Side-chain replacements in a nanobody designed against a CdiI immunity protein

The target is the CdiI immunity protein domain-containing protein of Microbacterium hydrocarbonoxydans.

Target sequence: MLRALVTWDGDPAQLTRELLSSPPFVRSGLVVLRLQDIDAAIRRFVSGRASAEDLADWAECVHTVEDIDLDDAARDLIAQALFELSTPELFGSMEDISTSLLRRISSS

Starting nanobody, numbered sequentially along the chain: EVQLVESGGGLVQAGGSLRLSCVASGITLSDKIMAWYRQPPGNERDWVATIYGDISKDADSVKGRFTVSRDNAKNTLYLQMNSLEPEDTATYYCWDWSQKIWGQGTLVTVSS

Modelled complex:
């Protein structure tokens, strides 16, 4: 369930509802979100396989679940990416946000 | 170890003001995405405001009344709450987006 949400293997909103309805001790096994997961999600949008709204929803869902941890090696960039993707109205078009993030990921 | 400690809560009359503080240790706040959430009695935790660099976003329910800010020299996040209403009664938490860590909370009670 956690890994499916991180890899966008299913509907993020439904996966999140199922995860949040479970008791915390049943959700014991942490999953780590890494830069490659962010990269893959962005490329799903860039290739036309997901809408800007879909990408924003995925980012919000992923950040909402406490049991998904962020990779220590890139924790700040991952958090920045999730914030920018989930609140695009503060940063511009999803196309511009995606272009900026892909550059930042490749240079990290 | 990263810790977030909220303070400044208390009892205030409607129309009044409070400033909440969240002191961080184990991290430097200046380049972090930080947020305030609140949990009204018997309800789920609700997002209040987020700050990232010089950019901030507020929930519609507090727009124009609450201001999030930080003082990098003191490593402290603030929430200035004005024109308080009884519906603002809640335990207020600060949240570190990158560490996914909550503080212990500070209770704000707004009486009519």
């Amino acid at each position: 369930m956690l890994r499916a949400l991180v890899t966008w293997d299913g509907d993020p909103a439904q996966l999140t509802r199922e995860l949040l309805s479970s008791p915390p001790f049943v959700r014991s096994g942490l999953v780590v979100l890494r830069l490659q997961d962010i990269d893959a999600a962005i490329r799903r949008f860039v290739s036309g396989r997901a809408s800007a709204e879909d990408l924003a929803d995925w980012a919000e869902c992923v950040h909402t679940v406490e049991d998904i941890d962020l990779d220590d090696a890139a924790r700040d960039l991952i958090a920045q990416a999730l914030f920018e993707l989930s609140t695009p109205e503060l940063f511009g078009s999803m196309e511009d946000i995606s272009t900026s993030l892909l550059r930042r990921i490749s240079s990290s | 170890e990263v810790q977030l400690v909220e303070s400044g809560g208390g009892l205030v009359q409607a129309g009044g003001s409070l400033r909440l503080s969240c002191v961080a240790s184990g991290i430097t706040l200046s380049d972090k995405i930080m947020a305030w959430y609140r949990q009204p009695p018997g309800n789920e935790r609700d997002w209040v405001a987020t700050i990232y660099g010089d950019i901030s976003k507020d929930a519609d329910s507090v727009k124009g009344r609450f201001t999030v800010s930080r003082d990098n020299a003191k490593n402290t996040l603030y929430l200035q709450m004005n024109s308080l209403e009884p519906e603002d009664t809640a335990t207020y938490y600060c949240w570190d987006w990158s560490q996914k860590i909550w503080g212990q909370g500070t209770l704000v009670t707004v009486s009519s």

All structures and binding effects here are model predictions, and experiments might show something different.

Step 1. The replacements are p.Ile33Val + p.Ser98Asp. In the nanobody, Ile33 (CDR1) rests against target Ala79, Gln80 and Phe83, while Ser98 (CDR3) contacts target Arg75 and hydrogen-bonds to it through the backbone. Predicted affinity falls, and the model cannot place the variant reliably. Aspartate may be repelled by nearby target Asp76, but the two effects are not separated.

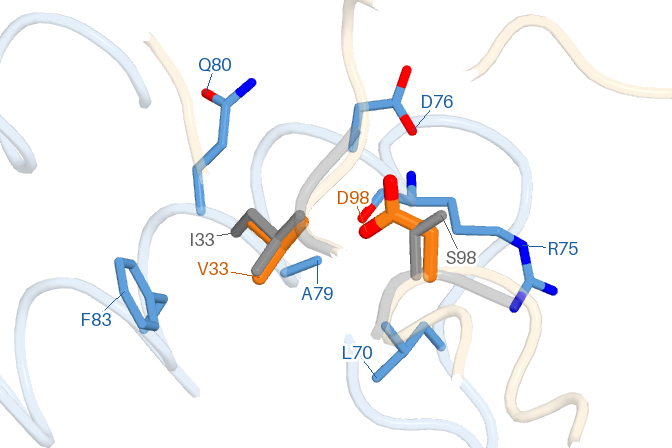
Replacements p.Ile33Val + p.Ser98Asp, laid onto the parent's pose near target Arg75, Asp76 and Phe83, with old side chains gray, new ones orange and target residues blue. Only one of the repeated predictions is pictured each time, with dashes for its possible hydrogen bonds; the description keeps to bonds found in a majority of the models.

Step 2. In p.Ile33Trp + p.Tyr52Arg, Ile33 changes along with Tyr52 of CDR2, which lies against target Gln80, Phe83 and Phe91. The pair is predicted to be damaging and leaves the binding mode uncertain. Added bulk or a charge beside the target's aromatic rings could be responsible.

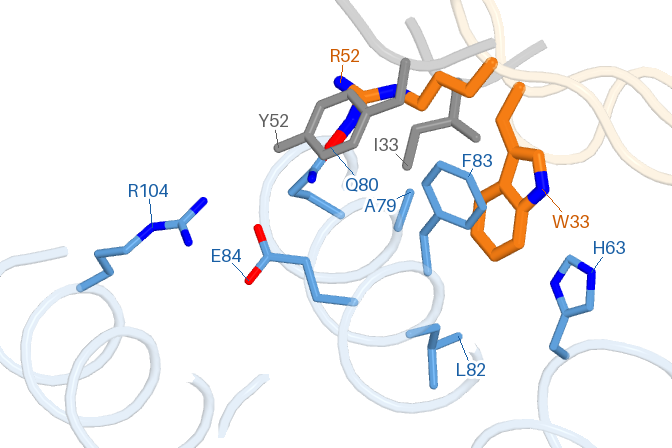
Replacements p.Ile33Trp + p.Tyr52Arg near target Gln80, Phe83 and Glu84.

Step 3. Replacement p.Trp97Ile removes a CDR3 ring that touches target His63, Leu82 and Phe83; the residue also makes a backbone hydrogen bond to His63. This variant is predicted to bind worse, with no dependable placement. Isoleucine is hydrophobic but probably too small to cover the same surface.

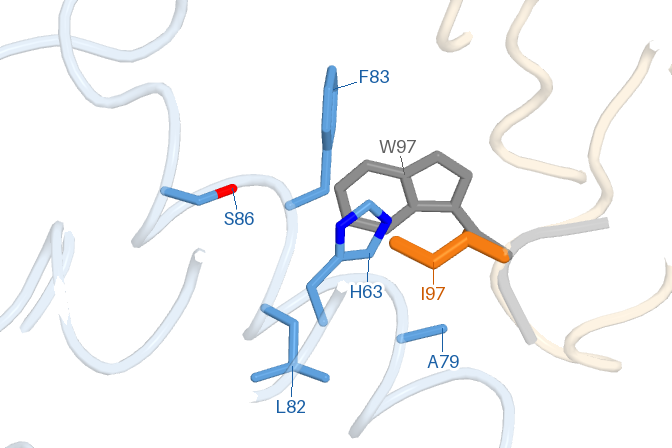
Replacement p.Trp97Ile near target His63, Leu82 and Phe83.

Step 4. Thr50 of CDR2, in contact with target Phe83, undergoes p.Thr50Ile. Predicted affinity falls and the complex becomes ill defined. Although isoleucine generally suits an aromatic neighbour, there may be little room for a larger side chain here.

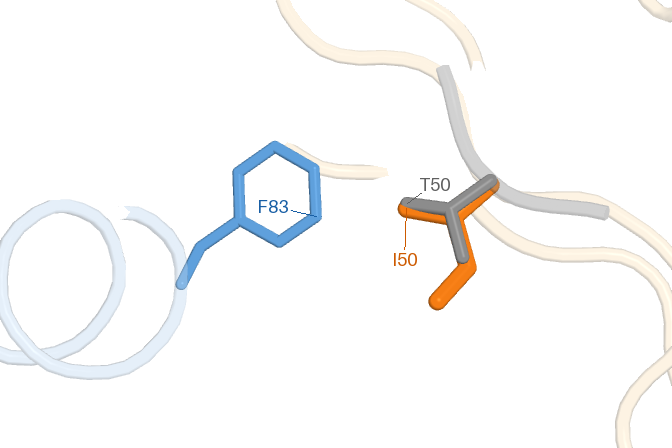
Replacement p.Thr50Ile beside target Phe83.

Step 5. The pair p.Tyr52Phe + p.Lys100Leu removes the hydroxyl of Tyr52 and the amine of Lys100, a CDR3 residue hydrogen-bonded to the backbone of target His63, Val65 and Ile68. The variant is predicted to bind worse and has no trustworthy pose. Leucine's side chain cannot donate hydrogen bonds, a plausible cause, though Phe52 may contribute.

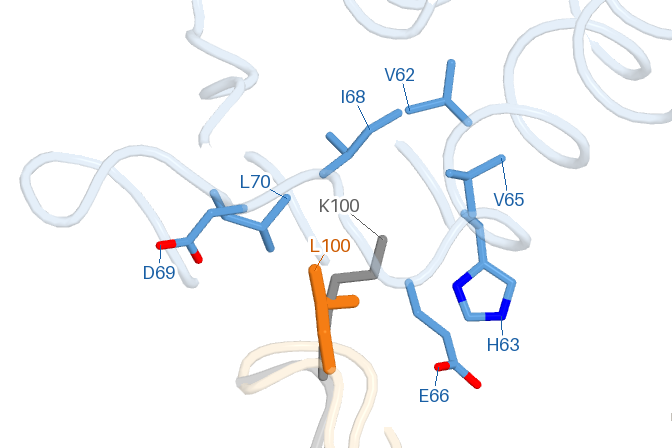
Replacement p.Lys100Leu near target His63, Val65 and Ile68.

Step 6. With p.Lys57Gln + p.Lys100Thr, Lys100 changes together with Lys57 of CDR2, which touches target Thr87 and Leu90 and forms a salt bridge with Glu89. The combination is predicted to be damaging, and its position on the target is unresolved. Glutamine lacks the charge for the salt bridge, and threonine is probably too short to reach the target backbone.

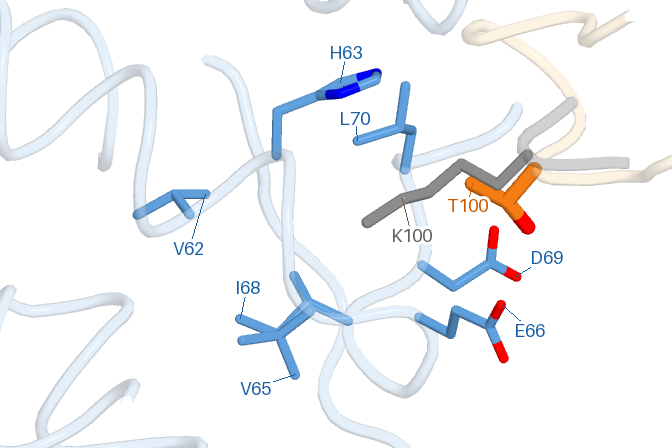
Replacement p.Lys100Thr, laid onto the parent's pose near target His63, Val65 and Ile68.

Step 7. Replacements p.Ile33Gln + p.Tyr52Gly alter two residues that share target Gln80 and Phe83. Predicted affinity falls, with no reliable arrangement of the chains. One side chain turns polar and the other disappears, which probably leaves Phe83 poorly covered.

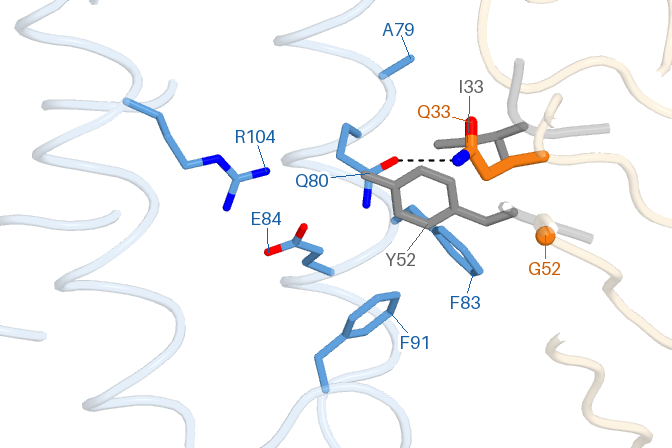
Replacements p.Ile33Gln + p.Tyr52Gly near target Gln80, Phe83 and Phe91.

Step 8. Replacement p.Ile33Ser changes only the residue facing target Ala79, Gln80 and Phe83. It is predicted to be damaging, and the docking is again uncertain. A small polar side chain likely offers this patch too little nonpolar surface.

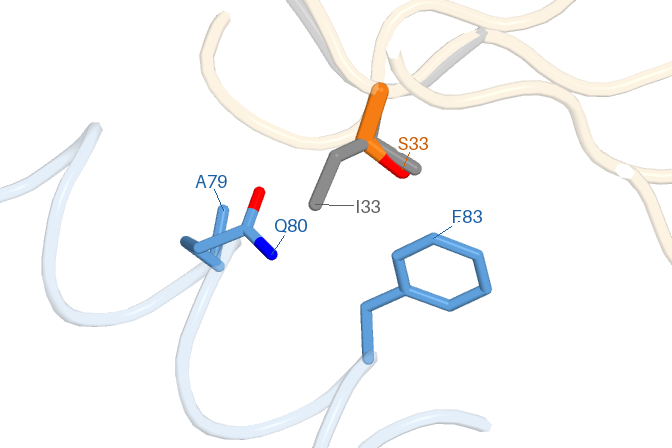
Replacement p.Ile33Ser near target Ala79, Gln80 and Phe83.

Step 9. In p.Thr50Val + p.Lys100Phe, the threonine beside target Phe83 and the lysine bonded to the target backbone both become hydrophobic. The variant is predicted to bind worse and cannot be placed with confidence. Valine is close to threonine in size, so the lost amine is the likelier cause, although neither is tested alone.

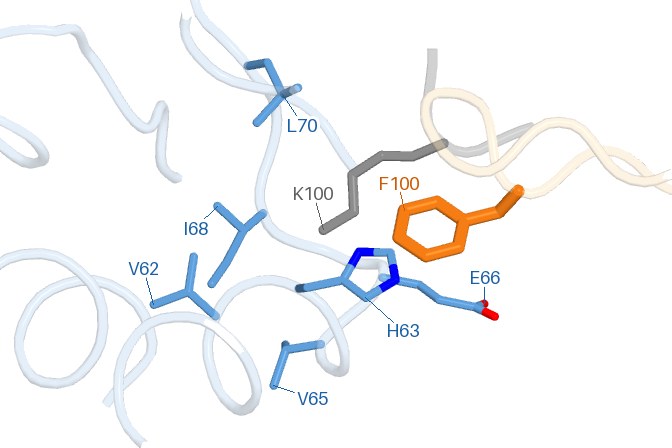
Replacement p.Lys100Phe near target His63, Val65 and Ile68.

Step 10. Replacement p.Ser56Ile affects a CDR2 residue with no persistent target contact. Predicted affinity rises sharply, and the variant succeeds the starting design as the parent sequence. Ile56 makes no persistent contact either. Elsewhere, Ser98 gains a hydrogen bond to target Asp76, and Lys100 meets target Leu70 while losing its bond to the His63 backbone. These shifts do not explain so large a gain; an effect on CDR2 conformation is possible.

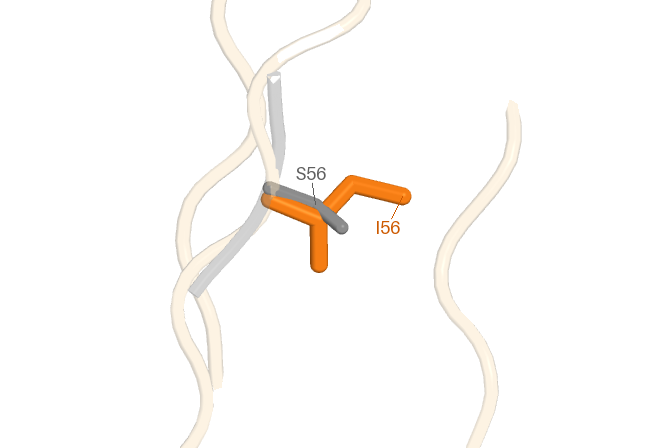
Replacement p.Ser56Ile, with no target residue close enough to be drawn.

Step 11. Ile55 of CDR2, which lies against target Leu90 and Phe91, undergoes p.Ile55Lys. The result is predicted to bind worse than the parent sequence. Lys55 keeps Phe91 and trades packing on Leu90 for a hydrogen bond to its backbone, while nanobody Lys32 stops packing against target Asp76. In this background, the new bond apparently does not repay the lost packing.

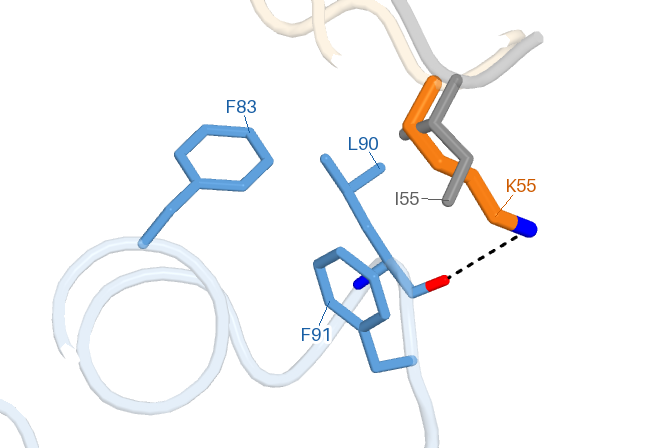
Replacement p.Ile55Lys near target Leu90 and Phe91.

Step 12. The pair p.Ile33Trp + p.Trp97Tyr changes two residues flanking target Phe83, which also touch Ala79 and Gln80, and His63 and Leu82, respectively. Predicted affinity falls. Trp33 reaches target His63 and Leu82 but leaves Gln80, and Tyr97 exchanges Phe83 for Ala79. Tyr52 gains a hydrogen bond to target Glu84, but Lys57 loses Thr87 and Glu89, and Lys100 loses its bond to Val65. The rearranged rings may shift the nanobody at the expense of these outer contacts.

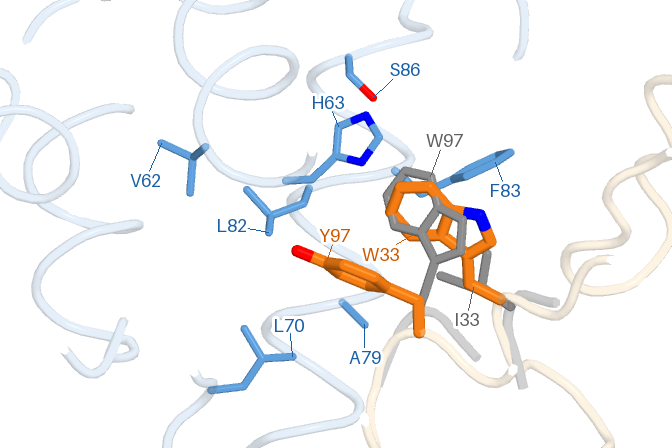
Replacements p.Ile33Trp + p.Trp97Tyr near target His63, Ala79, Leu82 and Phe83.

Step 13. Replacement p.Trp97Arg exchanges the ring lying on target His63, Leu82 and Phe83 for a flexible, charged side chain. It is predicted to be severely damaging, and no credible pose emerges. Together with step 3, this suggests that the site needs a broad aromatic face.

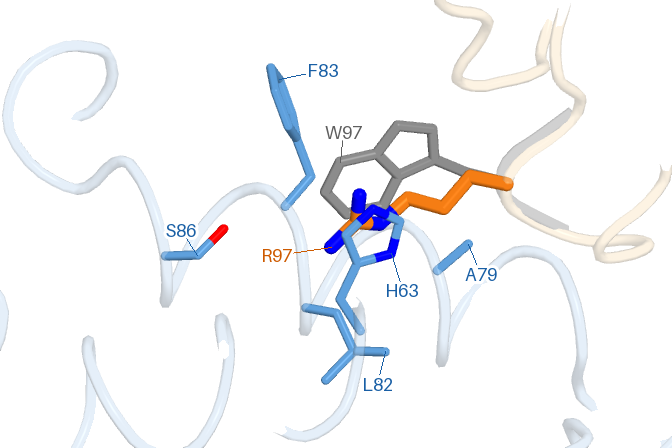
Replacement p.Trp97Arg, laid onto the parent's pose near target His63, Leu82 and Phe83.

Step 14. Replacements p.Ile33Val + p.Ser98Ala shorten the residue on target Ala79, Gln80 and Phe83 and remove the hydroxyl from the serine bonded to target Arg75 and Asp76. The pair is predicted to be advantageous, and both enter the parent sequence. Val33 retains Gln80 and Phe83. Ala98 loses the Asp76 bond but keeps its packing and backbone bond with Arg75, and Lys100 gains contact with target Glu66. These contacts do not clearly explain the gain. Valine is evidently acceptable here, which casts suspicion on Asp98 in step 1, although the parent differs.

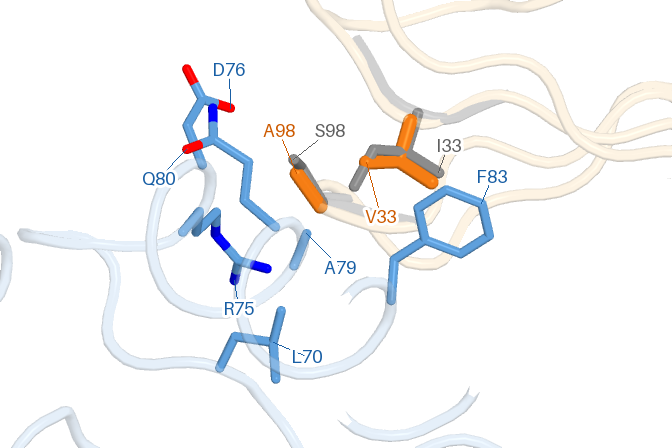
Replacements p.Ile33Val + p.Ser98Ala near target Arg75, Asp76, Gln80 and Phe83.

Step 15. Replacement p.Thr50Tyr puts a ring in place of the threonine touching target Phe83. Predicted affinity falls steeply, and the model finds no convincing placement. As with isoleucine in step 4, crowding is a likely reason.

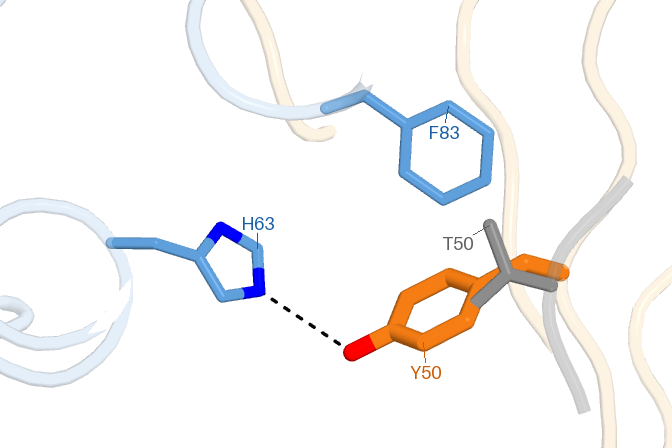
Replacement p.Thr50Tyr near target His63 and Phe83.

Step 16. In p.Gln99Trp + p.Lys100Ile, CDR3 loses a glutamine that only grazes target Arg75 and a lysine that bonds to the backbone of target Val65 and Ile68 and touches Glu66 and Leu70. The variant is predicted to bind much worse. Trp99 settles against Arg75 and Tyr52 bonds to target Glu84, but Ile100 retains only Leu70. The lost hydrogen bonds probably outweigh the additions, consistent with every other variant lacking Lys100.

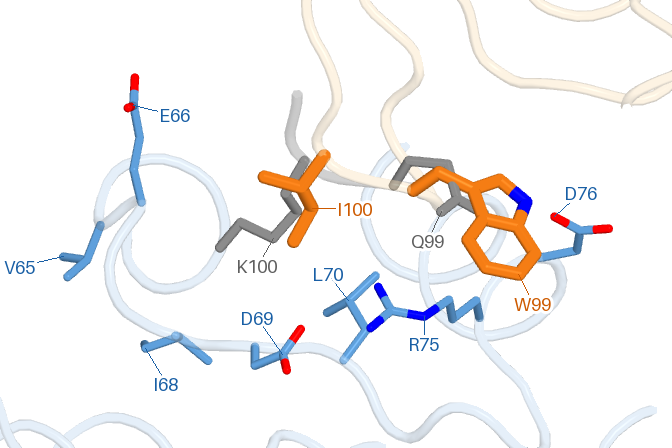
Replacements p.Gln99Trp + p.Lys100Ile near target Val65, Ile68, Leu70 and Arg75.

Step 17. The pair p.Tyr52Leu + p.Ile55Lys alters the CDR2 residues covering target Gln80, Phe83 and Phe91, and Leu90 and Phe91, respectively. Predicted affinity rises, and both are carried forward. Leu52 keeps the tyrosine's partners, and Lys55 bonds to the Leu90 backbone while, unlike in step 11, still packing against that residue. Nanobody Asp31 gains a backbone hydrogen bond to target Gln80, Val33 reaches Ala79, and Lys100 bonds to the Glu66 backbone, though Lys57 leaves Leu90. The smaller leucine may let the loop sit more closely, but it is not tested alone and the parent has changed since step 11.

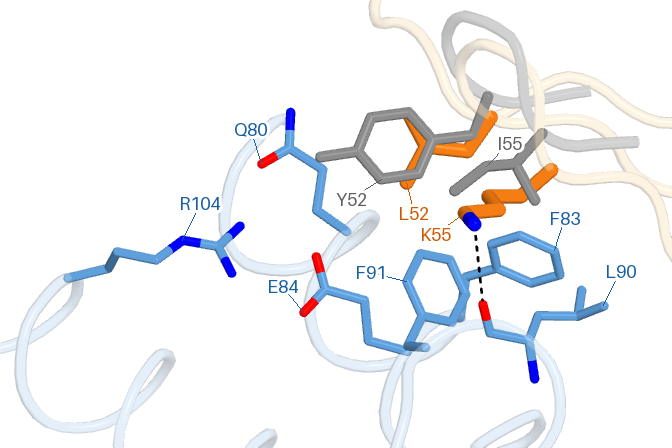
Replacements p.Tyr52Leu + p.Ile55Lys near target Gln80, Phe83, Leu90 and Phe91.

Step 18. Replacements p.Gly53Asn + p.Trp95Asn affect a CDR2 glycine with no lasting target contact and a CDR3 tryptophan that just brushes target His63. The variant is predicted to bind better and becomes the parent sequence. Neither asparagine holds a steady contact, and Ala98 now touches target Asp76. This small change leaves the gain largely unexplained.

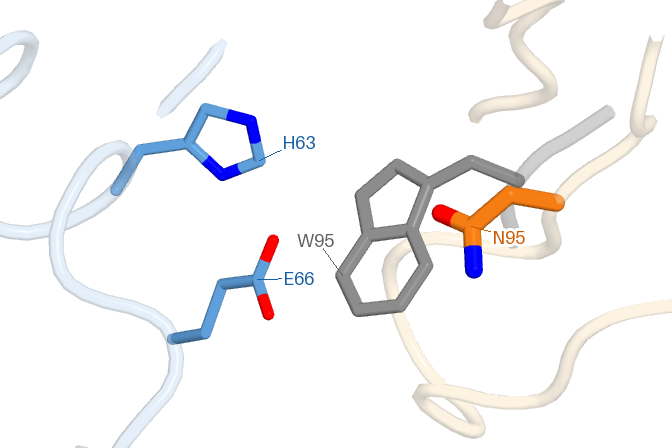
Replacements p.Gly53Asn + p.Trp95Asn, showing position 95 near target His63 and Glu66.

The best design carries p.Ile33Val + p.Tyr52Leu + p.Gly53Asn + p.Ile55Lys + p.Ser56Ile + p.Trp95Asn + p.Ser98Ala. It is predicted to bind far better than the starting nanobody, through a confidently modelled interface.

Final sequence: EVQLVESGGGLVQAGGSLRLSCVASGITLSDKVMAWYRQPPGNERDWVATILNDKIKDADSVKGRFTVSRDNAKNTLYLQMNSLEPEDTATYYCNDWAQKIWGQGTLVTVSS

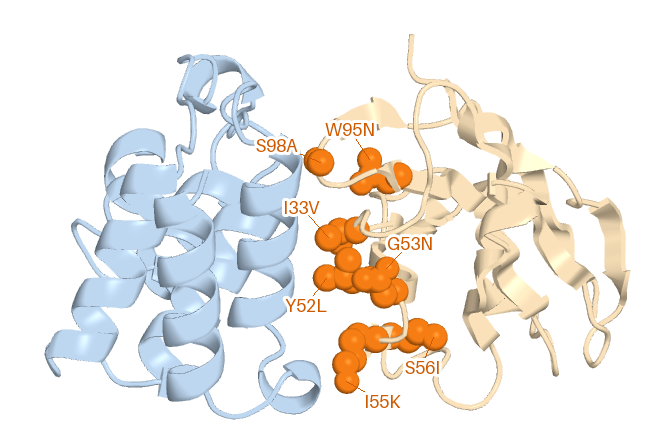
The final complex, with the target pale blue, the nanobody pale orange and side chains that differ from the start as orange spheres.

The predictions favor a close, mostly nonpolar fit around target Phe83. On the nanobody, this means a branched aliphatic residue at 33, a small one such as threonine at 50, a hydrophobic one such as leucine at 52, and tryptophan at 97, which also covers target His63.

Polar contacts surround this core in the final model. Nanobody Lys100 bonds to the backbone of target Glu66 and Ile68, and Lys32 and Lys57 form salt bridges with target Asp76 and Glu89. Framework Tyr37 bonds to target His63, and small, neutral Ala98 keeps a backbone bond to target Arg75. Lys55 is favored only in a design where it also packs against target Leu90. Positions without steady contact matter too, above all Ile56.

The predictions disfavor larger residues at 50, serine at 33, and isoleucine or arginine at 97. Combinations that remove Lys100, place tryptophan at 33 or put aspartate at 98 are also disfavored, although those replacements are never tested alone.